User: How can a binder grip a site where a strand's backbone and small hydrophobic patches lie among both acids and arginines? The target is a heavy-metal-associated domain-containing protein from Paeniroseomonas aquatica, possibly just one domain of it, and the binder is a nanobody.

Target: MATTLVRPLTFPLWEGPSDELSRFSEVGMVAFRIPNMRCGGCARSVTAALRGVAPASEIRVDMERHEVTVEGGADADALAFALRQAGFKGERLAA

Starting binder: DVQLVESGGGLVHPGGSLRLSCAASGRTEYTQEYGWFRQAPGKDREFVAAIRWRRGETYYADSVQGRFTISRDNDKNSVYLQMNSLKPEDTAVYYCAADEAVHTNFYDENWHYWGRGTQVTVSS

Computed backbone of the complex, before any changes:
Amino acid sequence: MATTLVRPLTFPLWEGPSDELSRFSEVGMVAFRIPNMRCGGCARSVTAALRGVAPASEIRVDMERHEVTVEGGADADALAFALRQAGFKGERLAA
Amino acid sequence: DVQLVESGGGLVHPGGSLRLSCAASGRTEYTQEYGWFRQAPGKDREFVAAIRWRRGETYYADSVQGRFTISRDNDKNSVYLQMNSLKPEDTAVYYCAADEAVHTNFYDENWHYWGRGTQVTVSS
């Protein structure tokens, strides 16, 4: 089975604890771990819920780590609430 | 929903060039990434190229790096794949794909919308 290429971008995840936390807050990013986001359909549902709070924001998904990042300074509590209303528990990834 | 329509496929000799087009319509305002995949007979569908819509960043499979160029026209909601220096192993059905998020990995199951494909044949 052919393996899909991994995006060559260097994300500031999984580096030292202080650098990791700083990278997440540097550009107004809000990140969540969502353990039950395990398929394309789940990712689409998560994306739709977050889009309702942050209609103009870019949303990034890492299906291997079950993580999502929202750019643009949207309110983290509103994003977490939207995830919960859609059936997903978003564990905030930040300090 | 988003609809994607590919065009520009055809028959070309090795070393030749083709330009594929993908016209997007429908609710495209939330689409964040477009890409091209291809499937040769008897093989799995594989990633070719992607473009991050808002920032214009591009990504390529190693097998096409330097030969293929993905680009966009925001006014026409269209994505293009310029294919140069074509080889027989580039023969495949080429699919346009799109998604409302930007994914770390280019797995085909990560993409929500798909065109029906356009055939590219490179024959010596």
């Amino acid at each position: 089975m052919a393996t899909t290429l991994v995006r060559p971008l260097t994300f500031p995840l999984w580096e030292g604890p202080s650098d990791e936390l700083s990278r997440f807050s540097e550009v107004g990013m809000v990140a969540f771990r969502i353990p039950n986001m395990r398929c394309g359909g789940c990712a689409r549902s998560v994306t739709a819920a977050l889009r309702g709070v942050a209609p103009a924001s870019e949303i990034r998904v890492d299906m291997e780590r079950h993580e999502v990042t929202v750019e643009g300074g949207a309110d983290a509590d509103a994003l977490a609430f939207a995830l919960r209303q859609a059936g997903f528990k978003g564990e905030r990834l930040a300090a | 929903d988003v609809q994607l329509v590919e065009s520009g496929g055809g028959l070309v000799h090795p070393g030749g060039s083709l330009r594929l087009s993908c016209a997007a319509s429908g609710r495209t305002e939330y689409t964040q990434e477009y890409g091209w995949f291809r499937q040769a007979p008897g093989k799995d569908r594989e990633f070719v190229a992607a473009i991050r819509w808002r920032r214009g960043e591009t990504y390529y499979a190693d097998s096409v790096q330097g030969r293929f160029t993905i680009s966009r026209d925001n006014d026409k909601n269209s994505v293009y794949l310029q294919m140069n220096s074509l080889k027989p192993e580039d023969t495949a059905v080429y699919y346009c794909a799109a998604d409302e998020a930007v994914h770390t990995n280019f797995y085909d199951e990560n993409w929500h919308y798909w065109g029906r494909g356009t055939q590219v044949t490179v024959s010596s």

Reply: It has to pair with that backbone while accommodating both charges. Every structure and binding verdict here comes from computation, not experiment. In the starting model, binder Val102 and Thr104 in CDR3 form backbone hydrogen bonds with the target strand spanning Ile59 to Val61, while CDR1 and CDR2 add salt bridges. Numbering is sequential along each chain, not an antibody scheme. Each candidate edits the template, the best binder so far.

User: Binder Glu33 in CDR1 forms a salt bridge with target Arg7. In CDR3, His103 touches target Arg7 and Val61, Asn105 target Glu64, and His112 target Arg44. Does p.Glu33Ala/p.His103Phe/p.Asn105Glu/p.His112Asp strengthen binding?

Reply: No, predicted binding gets much weaker. No reliable pose emerges, so losing the salt bridge is only one possible cause.

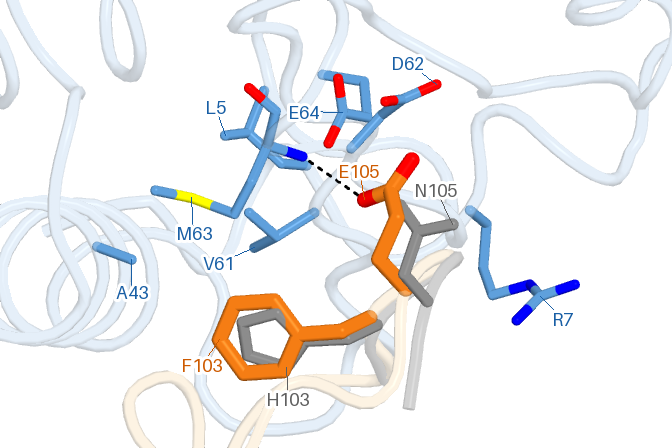
Edits p.Asn105Glu/p.His103Phe near target Val61, Met63 and Glu64, with old side chains gray, new ones orange and target residues blue. The close-ups each come from a single predicted structure, whose polar contacts are dashed; the text counts only contacts that most of the models share.

User: Binder Ala101 rests on target Ile59, and binder Asn105 on target Glu64. Should p.Ala101Gly/p.Asn105Gly go into affinity maturation?

Reply: No; it seems to undermine predicted binding severely. The model cannot place this candidate confidently. Two glycines may leave CDR3 too flexible to pair with the strand.

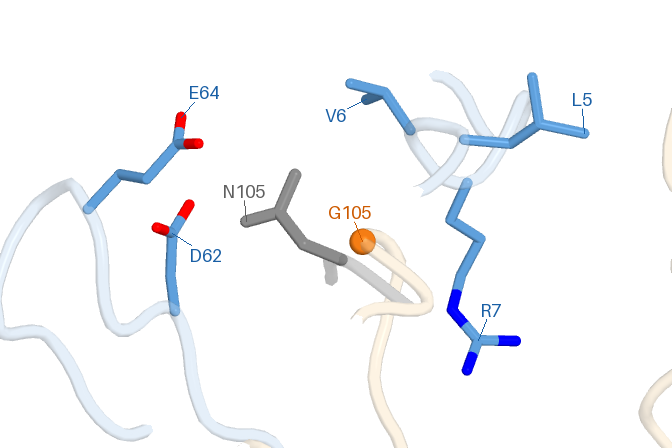
Edit p.Asn105Gly, laid onto the template's pose, near target Val6 and Glu64.

User: Judge p.Glu33Tyr/p.Ala101Asp, which replaces partners of target Arg7 and Ile59: does binding drop?

Reply: Yes, it is predicted to drop sharply, with no dependable pose. Tyrosine cannot keep the salt bridge, and aspartate brings charge to a hydrophobic contact; either could be responsible.

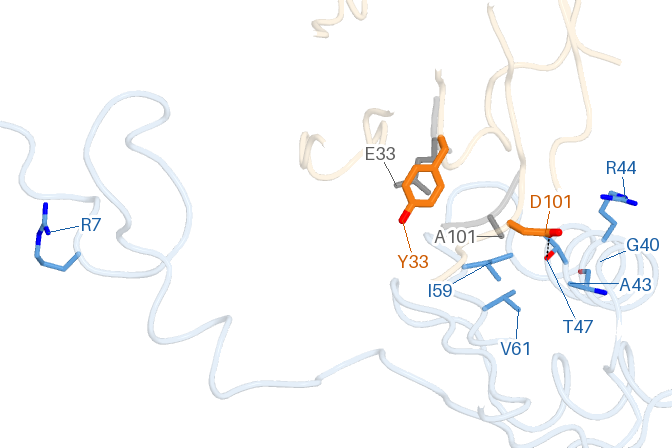
Edits p.Ala101Asp/p.Glu33Tyr near target Arg7, Thr47 and Ile59.

User: Binder Thr104 hydrogen-bonds to target Arg7 and Val61, binder Phe106 lies against target Leu5 and Arg7, and binder His112 meets target Arg44. Binder Asp108 has no stable partner. Does p.Thr104Ala/p.Phe106Tyr/p.Asp108Val/p.His112Gln strengthen binding?

Reply: No, computed binding stays about the same, so the template stands. In a shifted pose, binder Ala104 keeps the backbone bond to target Val61 and binder Gln112 still meets target Arg44, but binder Tyr106 disengages. A new salt bridge from binder Arg54 to target Glu71 may compensate.

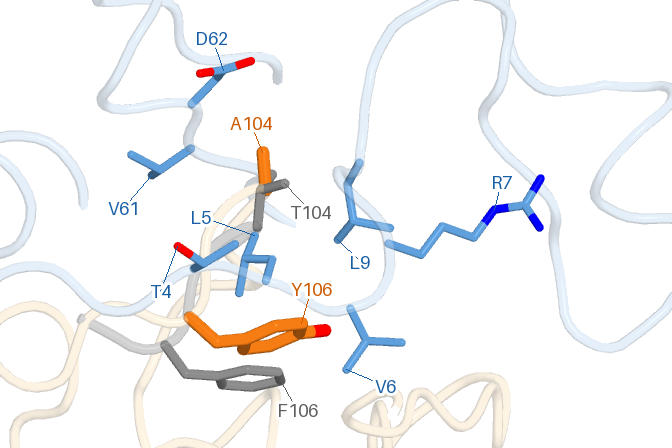
Edits p.Thr104Ala/p.Phe106Tyr near target Leu5, Arg7 and Val61.

User: Binder Tyr107 touches target Thr4 and hydrogen-bonds to target Glu64. Should p.His103Phe/p.Phe106His/p.Tyr107Lys/p.His112Asp, which also changes partners of target Val61, Leu5 and Arg44, go forward?

Reply: No; modelled binding suffers badly. Without a trustworthy pose, contacts cannot say which edit is responsible.

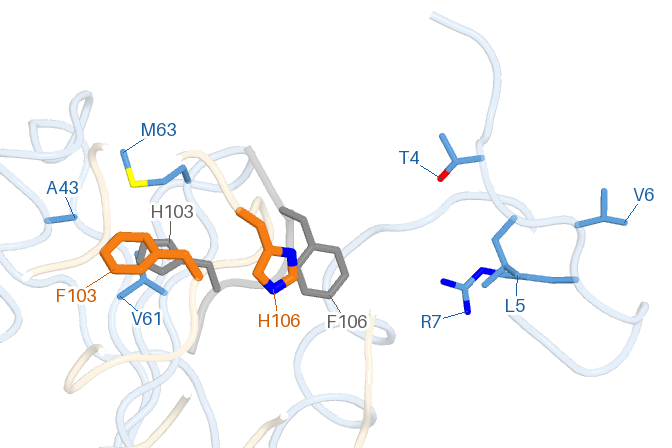
Edits p.His103Phe/p.Phe106His near target Leu5, Val61 and Met63.

User: Binder Tyr30 in CDR1 leans on target Arg51. Judge p.Tyr30Glu/p.Ala101Ser/p.Thr104Glu/p.Phe106Leu, which also alters partners of target Ile59, Val61 and Leu5: does binding drop?

Reply: Yes, predicted binding drops steeply. The pose moves, and binder Glu104 gains a salt bridge with target Arg60 but loses the backbone bond to target Arg7. Binder Glu30 and Ser101 only graze the target, and binder Leu106 retains just target Leu5. The new charge pair apparently cannot repay the lost packing.

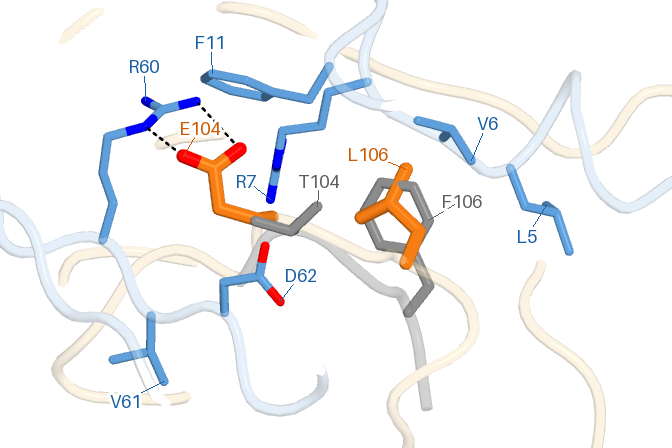
Edits p.Thr104Glu/p.Phe106Leu near target Leu5, Arg7 and Arg60.

User: Binder Gln32 in CDR1 sits against target Glu58. Does p.Gln32Leu/p.Asn105Glu/p.Phe106His/p.His112Asp, also changing partners of target Glu64, Leu5 and Arg44, strengthen binding?

Reply: No, binding is expected to get far weaker. The candidate's placement is too uncertain for contacts to explain why.

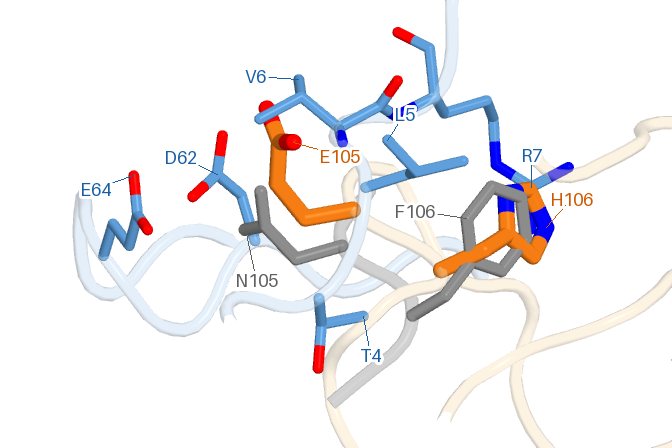
Edits p.Asn105Glu/p.Phe106His, laid onto the template's pose, near target Leu5, Arg7 and Glu64.

User: Binder Glu57 in CDR2 and Asp108 in CDR3 lack steady contacts, while binder His103 and Tyr107 reach target Val61 and Glu64. Should p.Glu57Arg/p.His103Phe/p.Tyr107Lys/p.Asp108Pro go into maturation?

Reply: No; it seems to undermine predicted binding. Binder Phe103 nestles against target Ala43, Val61 and Met63, and binder Lys107 pairs with target Glu64. However, the pose shifts, and binder Tyr30, Glu100 and Ala101 lose their contacts with target Arg51 or Ile59, which may outweigh those gains.

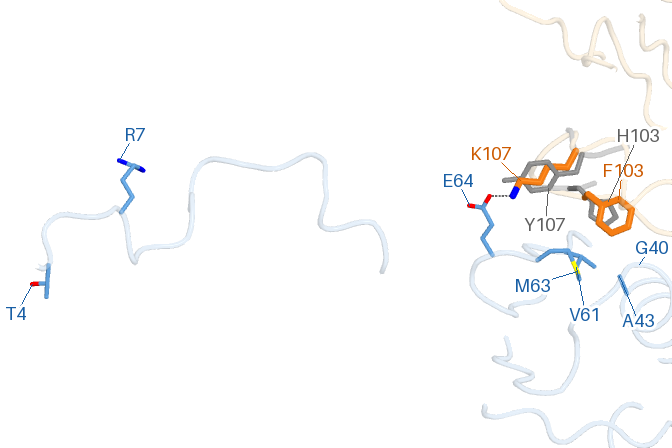
Edits p.His103Phe/p.Tyr107Lys near target Ala43, Val61, Met63 and Glu64.

User: Binder Tyr59 in CDR2 covers target Arg7 and Pro8. The backbone of binder Glu100 bonds to target Arg51, and that of Thr104 to target Arg7 and Val61; binder Trp111 brushes target Arg44. Judge p.Tyr59Phe/p.Glu100Pro/p.Thr104Val/p.Trp111Ile: does binding drop?

Reply: Yes, it drops in the prediction. Binder Pro100 keeps its bond, but in the altered pose binder Phe59 disengages and binder Val104 no longer bonds to target Arg7. A looser hold around that arginine is a plausible cause.

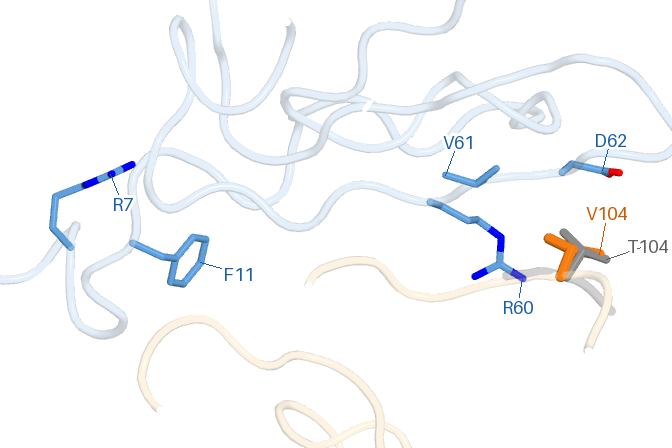
Edit p.Thr104Val near target Arg7, Arg60, Val61 and Asp62.

User: Does p.Gln32Asp/p.His103Phe/p.Tyr107Lys/p.His112Asp strengthen binding? The old residues touch target Glu58, Val61, Glu64 and Arg44, respectively.

Reply: No, computed binding gets much weaker, and no convincing pose appears. Binder Asp32 might repel target Glu58, but that is conjecture.

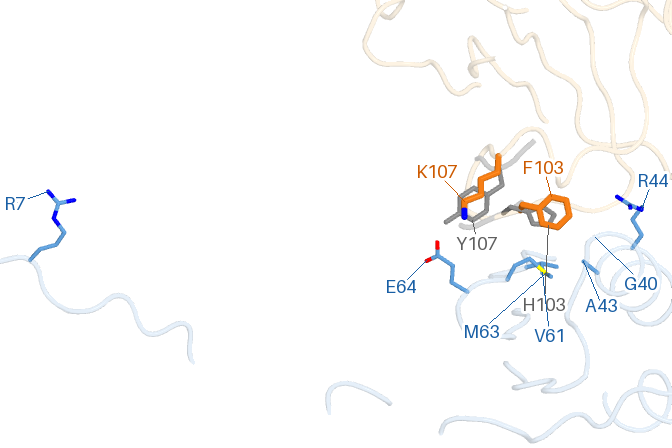
Edits p.His103Phe/p.Tyr107Lys near target Val61, Met63 and Glu64.

User: Binder Arg52 in CDR2 forms salt bridges with target Glu58 and Glu71 but lies near target Arg60. Binder Val102 touches target Glu58, binder Tyr107 bonds to target Glu64, and binder Asn110 skims target Met63. Should p.Arg52Thr/p.Val102Ile/p.Tyr107Lys/p.Asn110Tyr go into maturation?

Reply: Yes; it seems to boost predicted binding greatly, and this candidate becomes the template. Binder Thr52 gives up the salt bridges but removes a positive charge beside target Arg60. Binder Ile102 keeps the strand pairing and packs against that arginine. Binder Lys107 forms a salt bridge with target Glu64, and binder Tyr110 lies on target Met63. Less repulsion and fuller packing probably help, though no edit can be credited alone.

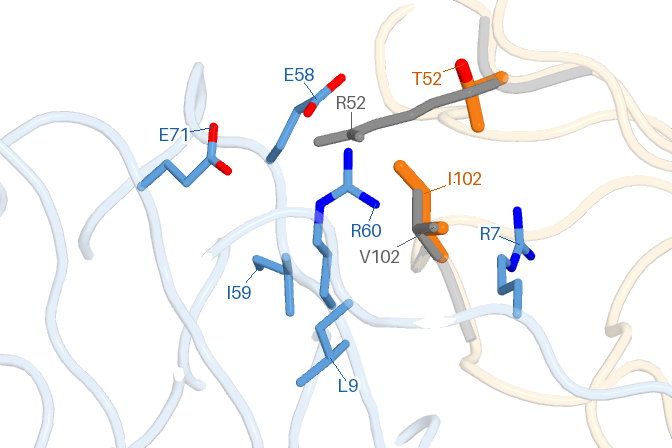
Edits p.Val102Ile/p.Arg52Thr near target Glu58, Arg60 and Glu71.

User: Binder His103 touches target Val61 and bonds through its backbone to target Arg7, while binder Asn105 now rests on target Val6. Judge p.His103Tyr/p.Asn105Glu: does binding drop?

Reply: No, predicted binding climbs, and both edits join the template. Binder Tyr103 keeps the backbone bond and spreads across target Ala43, Val61 and Met63. Binder Glu105 touches target Val6 and Glu64, despite the latter's like charge. The larger ring covering a hydrophobic patch is the likelier benefit, although the edits are not separated.

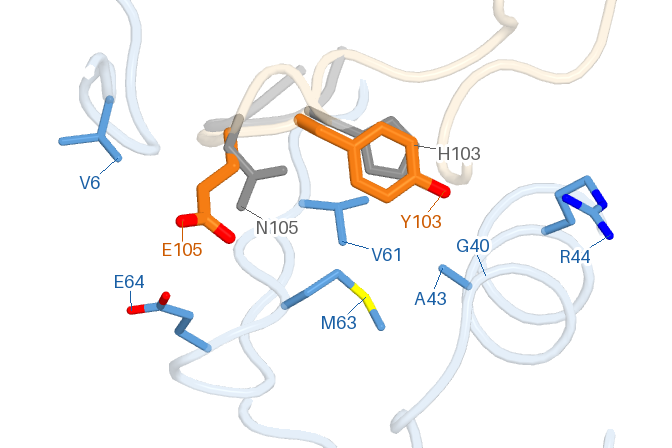
Edits p.His103Tyr/p.Asn105Glu near target Val6, Ala43, Val61, Met63 and Glu64.

User: Binder Tyr30 touches target Arg51 and Pro55, and binder Gln32 target Glu58. Binder Ile102 lies on target Arg7, Glu58 and Arg60, and binder Tyr103 covers that patch. Does p.Tyr30Leu/p.Gln32Ser/p.Ile102Asp/p.Tyr103Met strengthen binding?

Reply: No, modelled binding gets far weaker. The pose shifts, both edited CDR1 residues let go, and binder Met103 loses target Ala43 and Arg7. Binder Asp102 keeps the strand pairing but sits near target Glu58, so repulsion probably compounds the lost packing.

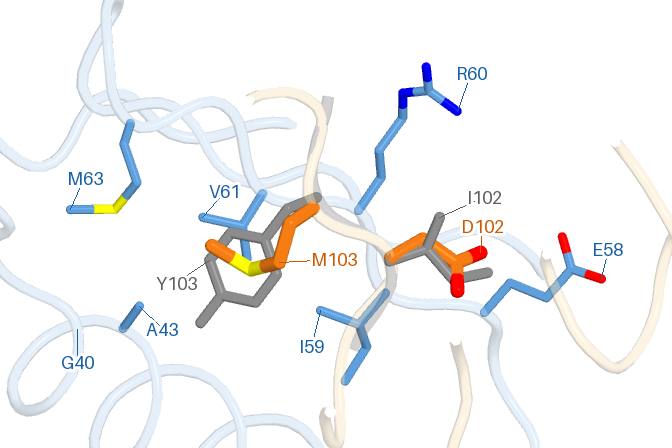
Edits p.Ile102Asp/p.Tyr103Met near target Glu58, Val61 and Met63.

User: Binder Gln32 and His112 still rest on target Glu58 and Arg44. Should p.Gln32Leu/p.His112Asp go into maturation?

Reply: Optional; predicted binding seems unaffected, and the template stays. Binder Leu32 touches target Glu58 and Ile59, and binder Asp112 forms a salt bridge with target Arg44. Lost packing by binder Tyr30, Arg55 and Ala101 may cancel the gains. So p.His112Asp, present in several poor candidates, is tolerated in this setting.

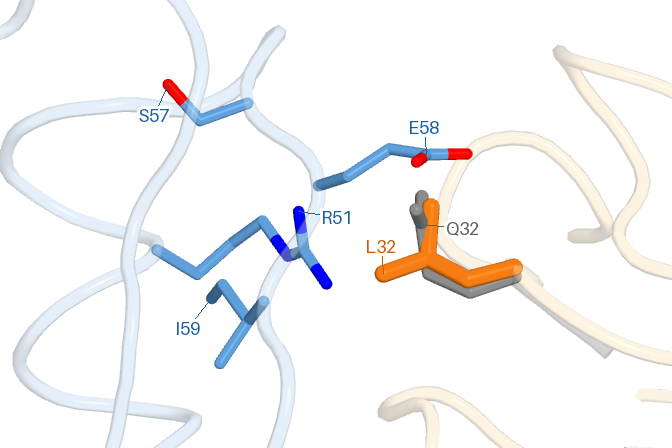
Edit p.Gln32Leu near target Glu58 and Ile59.

User: Judge p.Gln32Leu/p.Asp108Pro, changing the same partner of target Glu58 and a CDR3 residue with no lasting contact: does binding drop?

Reply: Yes, computed binding drops. Neither new residue holds the target steadily, and contacts with target Pro55, Phe11 and Leu9 disappear, despite new backbone bonds elsewhere. Since the leucine is tolerated in the previous candidate, the proline may be constraining CDR3 unfavorably.

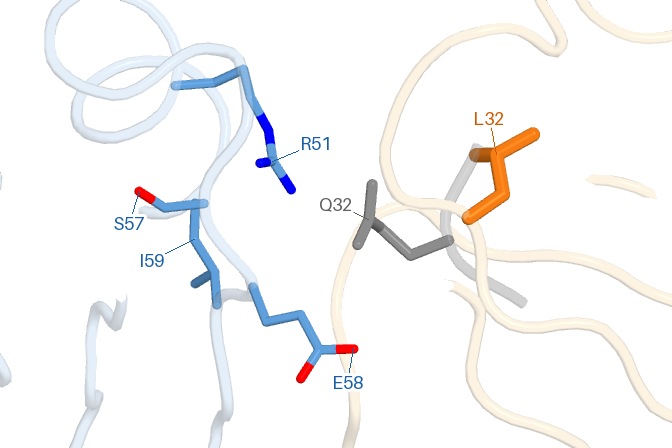
Edit p.Gln32Leu near target Arg51, Ser57 and Glu58.

User: Binder Ala101 fits against target Thr47 and Ile59, and binder Tyr103 against target Ala43, Val61 and Met63. Does p.Ala101Gly/p.Tyr103Asn strengthen binding?

Reply: No, predicted binding gets much weaker, with no credible pose. Both edits remove nonpolar surface from the middle of the interface, which may explain the loss.

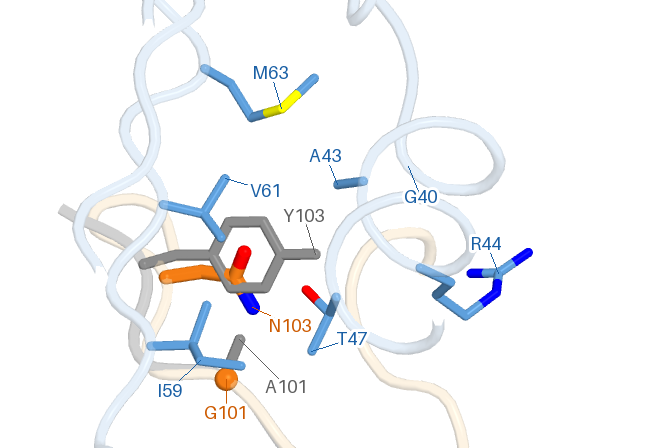
Edits p.Tyr103Asn/p.Ala101Gly near target Ala43, Thr47, Ile59 and Val61.

User: Which design is best overall, and what does this target want?

Reply: The template carrying p.Arg52Thr/p.Val102Ile/p.His103Tyr/p.Asn105Glu/p.Tyr107Lys/p.Asn110Tyr is predicted to bind far better than the start, with a confidently modelled interface.

Its sequence: DVQLVESGGGLVHPGGSLRLSCAASGRTEYTQEYGWFRQAPGKDREFVAAITWRRGETYYADSVQGRFTISRDNDKNSVYLQMNSLKPEDTAVYYCAADEAIYTEFKDEYWHYWGRGTQVTVSS

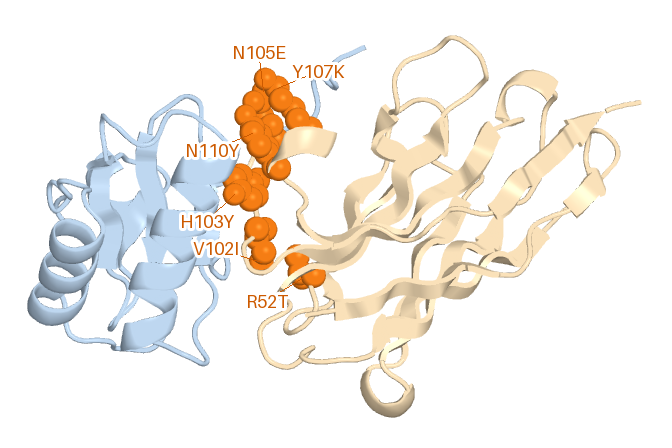
The final complex, with the target pale blue, the binder pale orange and side chains that differ from the start as orange spheres.

The predictions favor a CDR3 whose backbone at positions 102 and 104 pairs with target Ile59, Val61 and Arg7. Around that pairing, they favor a small nonpolar alanine at binder position 101, a hydrophobic isoleucine at 102, and tyrosines at 103 and 110 against the patch around target Met63. Binder Tyr30 on target Arg51, binder Phe106 on target Leu5 and the acidic binder Glu33 beside target Arg7 support the edges. A small neutral residue at binder position 52 seems to suit the area near target Arg60.

They disfavor candidates with glycine or polar residues at binder position 101, an acid at 102, proline at 108, or no acid at 33. These preferences are inferred from combined edits. Across them, a new salt bridge does not improve predicted binding when it comes with substantial loss of existing packing.